Designing a minibinder against a Klebsiella peroxidase

The surface that the binder covered on this Klebsiella peroxidase was mostly helical, with aromatic and other nonpolar side chains lying beside a group of charged ones. The binder, a miniprotein of 86 residues, met it mainly through its first and fourth helices.

Target sequence: MLEQRTLTDKGIFYTPGGLPRAERELAATVTSKINGCIYCASVHARKAAQLAKDETAVDTLLAVTPGENLSDGQSPRWQAEIDAAAALSVTPPGLNARHLAALDEQGLDTLAQLDLLQSAAFFAWANRLMLTLGEPWRE

Starting binder: SPPEQFMLFISDLMDAARHSPRVARLRDRFFDALERRDTARAERLARELIDEVARFMREQGDDLLDPEKVSPKAVAIFWQAYLDAQ

Folding the sequences together gives this model.
């Protein structure tokens, strides 16, 4: 009885693909930046940089000015990942078959693609709650 | 900052629960308290969960998470909202 409820609660904790955490954090960074959650973007970026051992790539992503392509200057794999996460994170969503093909080309199988997109979607949802539950920002 | 520490905890929890049976068991007990609407128990378990995630991360050489800066009440509210939206 209780195990069934627990299994349902574990849904977002289930890890269907082997996408490294650094790349799951990269997706969360992208969506947080798009949604304007500065605290969220900072946390995910710091984690991505630490785990990928690449502060320059993450700093480049965070420094992208409005209107510029978020994935400029990134490796082909990170470009595909950033482009897909960004497309999912805009309204209306622009994620399409070309994004998925680019991820395929970079060696992400279907389950790794799901890990990427789940990270972006979950943390986009979390961004909204964090602004309500967190401490006031600096004035 | 507390908002950064809150989000860091959420992200660390998701990873830690994949690799630590102790974190996974505490998470399960925490979610059970939320399902039952036992708010006092949920907050106590949230405190234990925050502390255990921080301890697990430190065992991995990662001390970015400061458990003292994460509110158990905020954590309980966050996950209750998640469950209620399902």
């Amino acid at each position: 009885m209780l195990e069934q409820r627990t299994l349902t609660d574990k849904g977002i904790f289930y890890t269907p693909g082997g996408l490294p955490r650094a790349e799951r954090e990269l997706a969360a960074t992208v969506t947080s930046k798009i949604n304007g959650c500065i605290y969220c973007a900072s946390v995910h970026a710091r984690k991505a940089a630490q785990l990928a051992k690449d502060e320059t790539a993450v700093d480049t992503l965070l420094a992208v000015t409005p209107g510029e392509n978020l994935s400029d200057g990134q490796s082909p794999r990170w470009q595909a990942e950033i482009d897909a996460a960004a497309a999912l994170s805009v309204t209306p969503p622009g994620l399409n078959a070309r994004h998925l093909a680019a991820l395929d080309e970079q060696g992400l199988d279907t389950l790794a693609q799901l890990d990427l997109l789940q990270s972006a979607a979950f943390f986009a949802w979390a961004n909204r709650l964090m602004l309500t539950l967190g401490e006031p920002w600096r004035e | 900052s507390p908002p950064e520490q809150f989000m860091l905890f959420i992200s660390d929890l998701m990873d830690a629960a994949r690799h630590s049976p102790r974190v996974a068991r505490l998470r399960d007990r925490f979610f059970d308290a939320l399902e039952r609407r036992d708010t006092a128990r949920a907050e106590r378990l949230a405190r234990e969960l925050i502390d255990e995630v921080a301890r697990f991360m430190r065992e991995q050489g990662d001390d970015l998470l400061d458990p003292e800066k994460v509110s158990p009440k905020a954590v309980a509210i966050f996950w209750q909202a998640y469950l209620d939206a399902q």

All structures and outcomes here were computed, and none was measured by experiment. Each design made two replacements in the binder and was compared with the working design, the best one up to that point.

The first design, I10Q/W79Q, sent predicted affinity far down. Binder Ile10 in helix 1 and Trp79 in helix 4 had both rested against target Phe122, and Trp79 also against target Ile12 and Phe13. With the two glutamines, the binder could not be placed reliably. Polar amides probably suited this oily patch poorly, and the starting binder remained the working design.

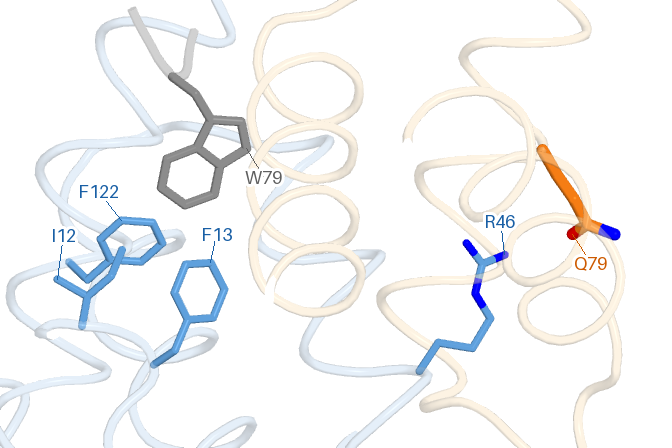
W79Q, with the variant laid onto the earlier pose near target Ile12, Phe13 and Phe122, showing the old side chain in gray, the new in orange and target residues in blue. The close-ups each come from a single predicted structure, whose polar contacts are dashed; the text goes by what most predictions agree on, which may be fewer bonds.

With E35Q/D62T, predicted engagement of the target stayed about the same. Gln35 in helix 2 reached target Arg5. Loop residue 62 traded its salt bridge to target Lys47 for a backbone hydrogen bond and contacts with target Gln50 and Leu51. Gains and losses may have cancelled, and neither replacement was kept.

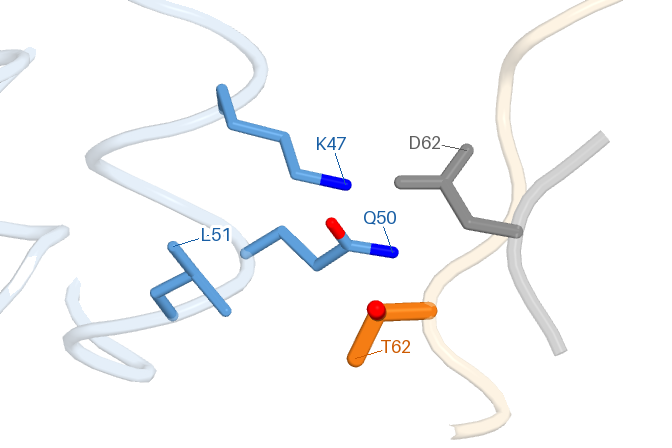
D62T beside target Lys47, Gln50 and Leu51.

For L13I/E35Y, predicted binding weakened relative to the working design. Ile13 in helix 1 touched target Phe13 as leucine had, and position 35 still had no lasting partner. Elsewhere, binder Asp15 lost its salt bridge to target Arg21, a possible cause with no obvious link to either replacement. The pair was dropped.

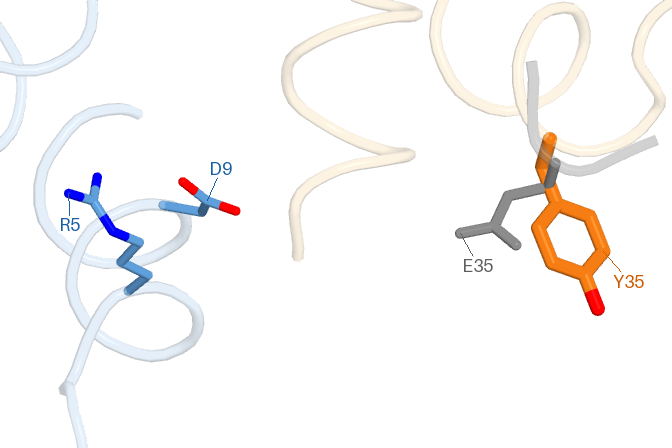
E35Y near target Arg5 and Asp9.

The D12E/R27A design reduced modelled binding and was set aside. Glu12 in helix 1 preserved the salt bridges to target Arg21 and Lys47. In helix 2, Arg27 had lain against target Phe13, whereas alanine only grazed target Leu7. The lost cover on the ring may have mattered, as may the greater flexibility of glutamate.

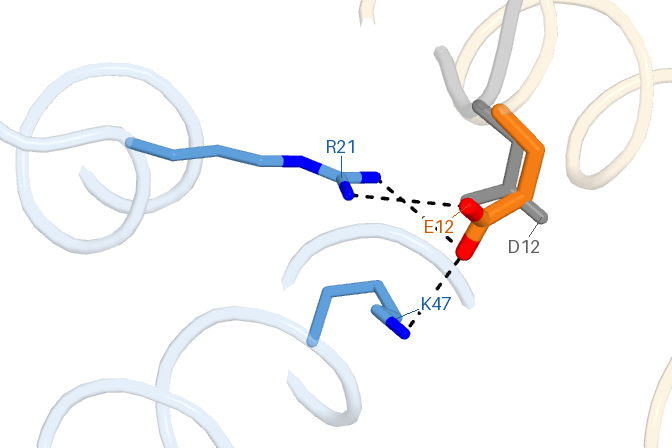
D12E with target Arg21 and Lys47.

For E4M/L64D, binding was expected to rise. Met4 in helix 1 kept the contacts with target Tyr39 and Val43, giving up glutamate's hydrogen bond to target Ser42 and salt bridge to target Arg46. In the loop, Leu64 had merely leaned on that arginine, while Asp64 formed salt bridges with both it and target Lys47. The pair plausibly sorted the chemistry better, putting a nonpolar chain on nonpolar groups and an acid between two bases. This became the working design.

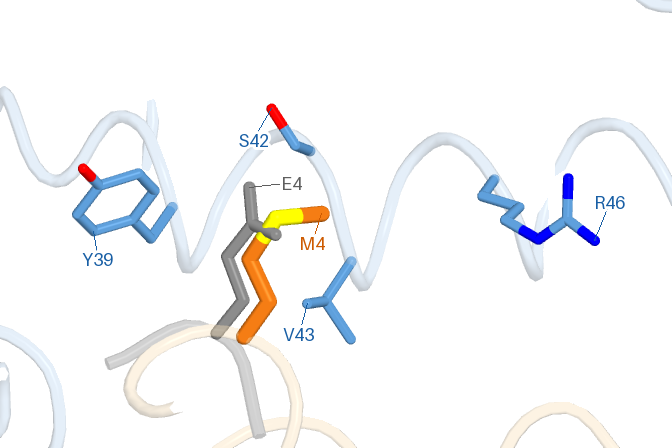
E4M among target Tyr39, Ser42, Val43 and Arg46.

Predicted affinity went down with L8I/S11A, both in helix 1, and they were not retained. Ile8 held on to target Val43 but lost leucine's contact with target Lys47. Ser11 had hydrogen bonded to target Arg21 and Glu25, and alanine left only a backbone bond to the arginine. Removing a hydroxyl from between two charged partners was a likely cost.

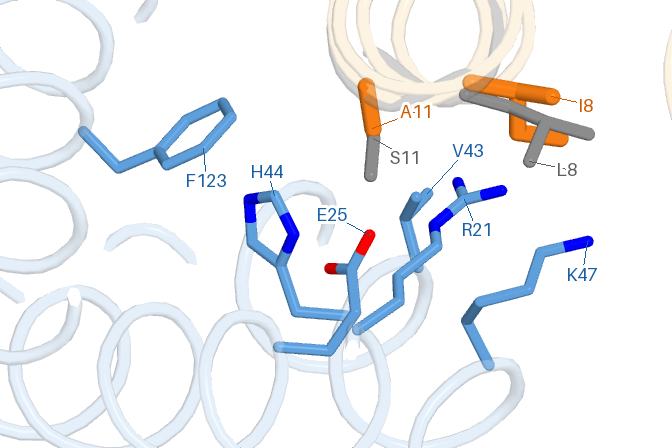
S11A and L8I near target Arg21, Glu25, Val43 and Lys47.

Modelled engagement intensified with P2S/A17V. Position 2, in the opening loop, only brushed target Trp137 as either proline or serine. In helix 1, valine settled against target Phe13, which alanine had scarcely reached. That added nonpolar contact was the more visible explanation, though the two were not tested apart. Both entered the working design.

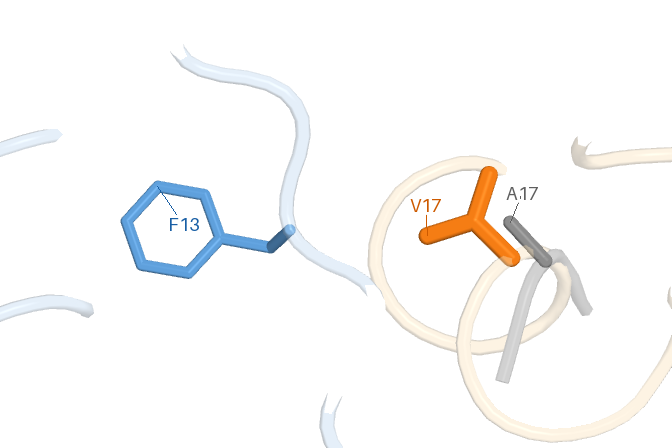
A17V beside target Phe13.

With S11F/R18H, again in helix 1, predicted binding weakened greatly. Phe11 lay against target Arg21, Arg24, Glu25 and Phe123, but could not make serine's hydrogen bonds. His18 gave up arginine's salt bridge to target Asp115 and bonded to the backbone of target Phe13 and Tyr14. Binder Met7 also lost touch with target Val43 and His44, suggesting that a bulky ring among charges had disturbed the helix's seating. The design was discarded.

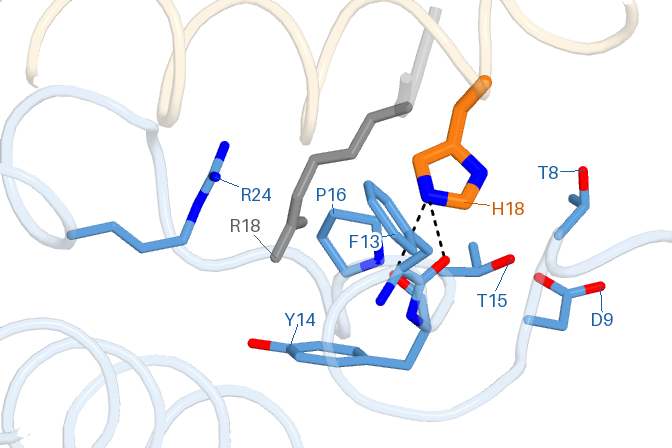
R18H near target Phe13, Tyr14, Thr15, Pro16 and Arg24.

What P3F/I10K did to expected binding was to reduce it sharply, and it too was discarded. In helix 1, Pro3 had touched target Tyr39 and Trp137, and Ile10 target Phe122 and Phe123. No dependable arrangement of the complex emerged afterward. Both designs that made position 10 polar thus lost their footing, suggesting a need for a hydrophobic residue, although each carried a second replacement.

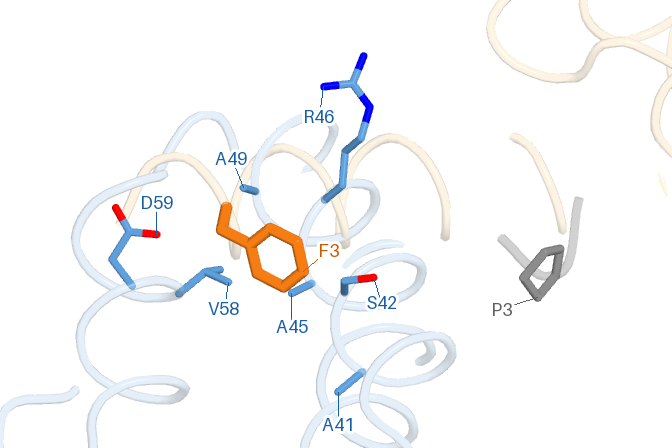
P3F, with the variant laid onto the earlier pose, near target Ser42, Ala45 and Arg46.

For D15Y/Y82L, binding was predicted to fall steeply. Tyr15 in helix 1 still touched target Arg21, but aspartate's salt bridges to it and target Arg24 were gone. In helix 4, Leu82 kept target Trp125 and exchanged target Phe122 for Leu129, while binder Phe78 also lost that phenylalanine. Charge pairing and aromatic packing suffered together, so either could have been responsible. The working design stood.

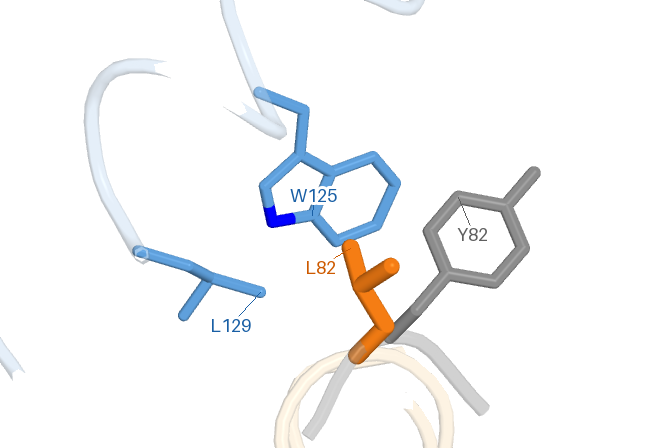
Y82L by target Trp125 and Leu129, with the old binder laid onto the new pose.

S2M/L83W lowered predicted affinity and was left behind. Met2 skimmed target Trp137 just as serine had. Trp83 in helix 4 made only glancing contact with target Arg5, Leu7 and Asp9, where leucine had no regular partner. These marginal contacts did not explain the decline.

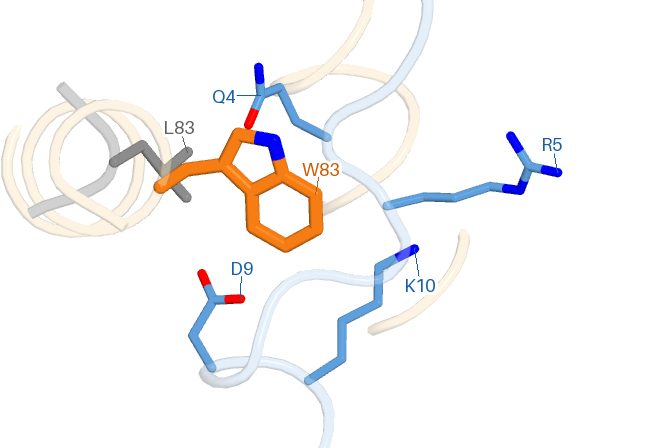
L83W near target Gln4, Arg5, Asp9 and Lys10.

Computed engagement persisted essentially unchanged with S20I/A24W. Loop position 20 had no stable contact before or after. In helix 2, Trp24 met target Thr6 and Leu7 in place of alanine's contact with target Tyr14, and target Lys47 switched its salt bridge from binder Asp64 to Asp12. These looked like even trades, and the pair was not adopted.

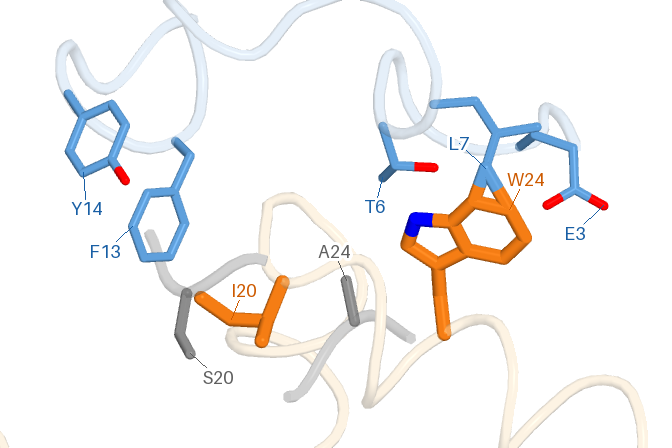
A24W and S20I near target Thr6, Leu7, Phe13 and Tyr14.

F6L/M7F, neighbors in helix 1, weakened modelled binding and were not carried forward. Position 6 stayed against target Met130. Met7 had reached target Cys40, Val43, His44, Phe123 and Met130, whereas phenylalanine lost the target's His44 and Phe123 and picked up its Tyr39. A rigid ring probably followed this pocket less well than a flexible chain.

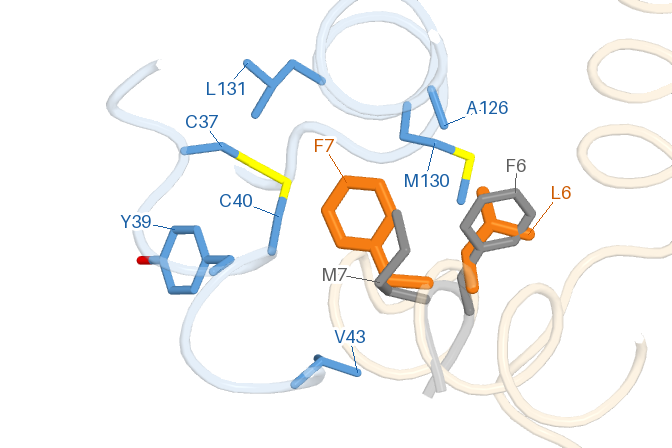
M7F and F6L among target Tyr39, Cys40, Val43 and Met130.

The effect of S1I/F31W was to reduce predicted binding. At the chain's tip, Ile1 met target Glu139 where serine had brushed target Trp137, and Trp31 in helix 2 gained a contact with target Arg5. Both put nonpolar bulk beside charged groups, but the contacts gave no clear reason for the loss. The working design was kept.

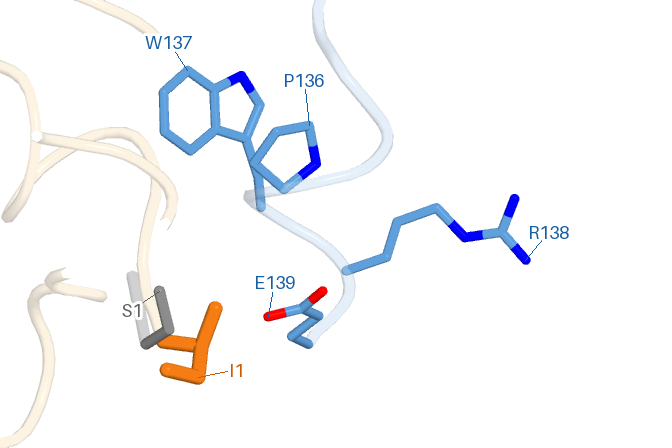
S1I near target Pro136, Trp137, Arg138 and Glu139.

For D12N/D15G, expected binding fell a long way, and the pair was rejected. Asn12 turned a salt bridge with target Arg21 into a hydrogen bond, and Gly15 abandoned target Arg21 and Arg24 altogether. Those arginines were left without the binder's countercharges, and glycine may also have loosened helix 1. Both designs that removed Asp15 fared much worse, which suggested that its charge mattered.

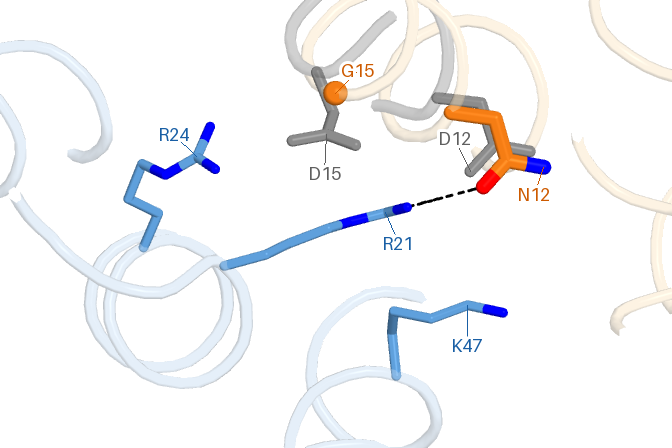
D15G and D12N facing target Arg21, Arg24 and Lys47.

With F6L/I77A, predicted affinity went up. Leu6 kept target Met130 and added target Trp137, which Ala77 in helix 4 also touched, although isoleucine had made no lasting contact. The smaller side chains perhaps let the tryptophan nestle between the helices. This hinted that M7F had caused the earlier loss, but F6L was never tried alone. The pair joined the working design.

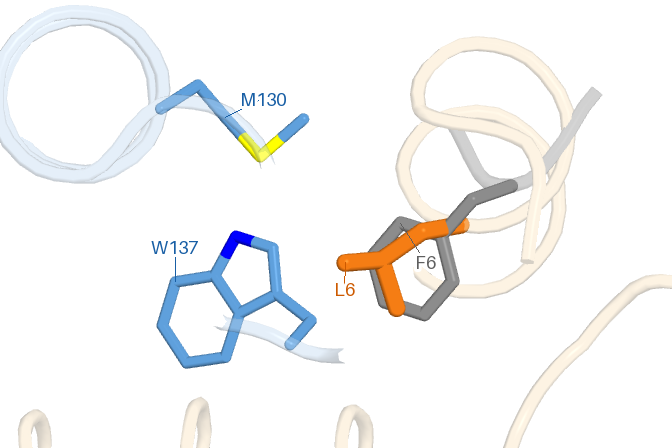
F6L with target Met130 and Trp137.

That design was the best overall. It carried P2S/E4M/F6L/A17V/L64D/I77A, had a confidently modelled interface, and was predicted to bind far better than the start.

Final binder: SSPMQLMLFISDLMDAVRHSPRVARLRDRFFDALERRDTARAERLARELIDEVARFMREQGDDDLDPEKVSPKAVAAFWQAYLDAQ

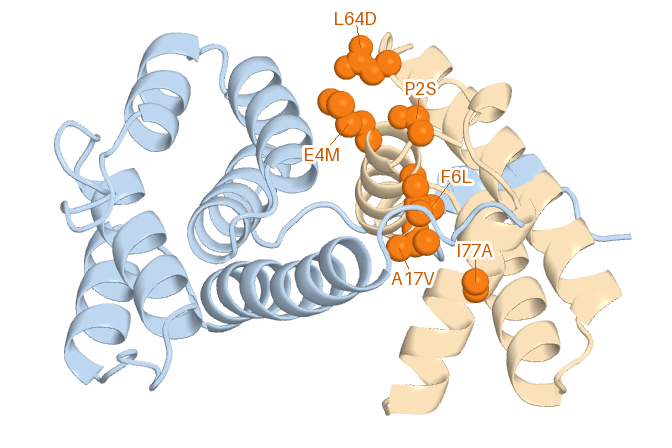
The final complex, with the target in pale blue, the binder in pale orange and side chains differing from the start as orange spheres.

The predictions, all drawn from paired replacements, favored a nonpolar core in which binder Ile10, Met14, Phe78, Trp79 and Tyr82 surrounded target Phe122, and flexible Met7 reached target His44 and Phe123. Nearby, they favored binder Met4 against target Tyr39 and Val43, modest side chains at 6 and 77 beside target Trp137, and valine at 17 toward target Phe13.

On the charged side, they favored binder Ser11 bonding to target Arg21 and Glu25, aspartates at 12 and 15 for the target's Arg21 and Arg24, and another at 64 for its Arg46 and Lys47. They argued against polar residues in the core, rings at binder positions 7 and 11, and removing the acids of helix 1, while large side chains added at the rim brought no predicted gain.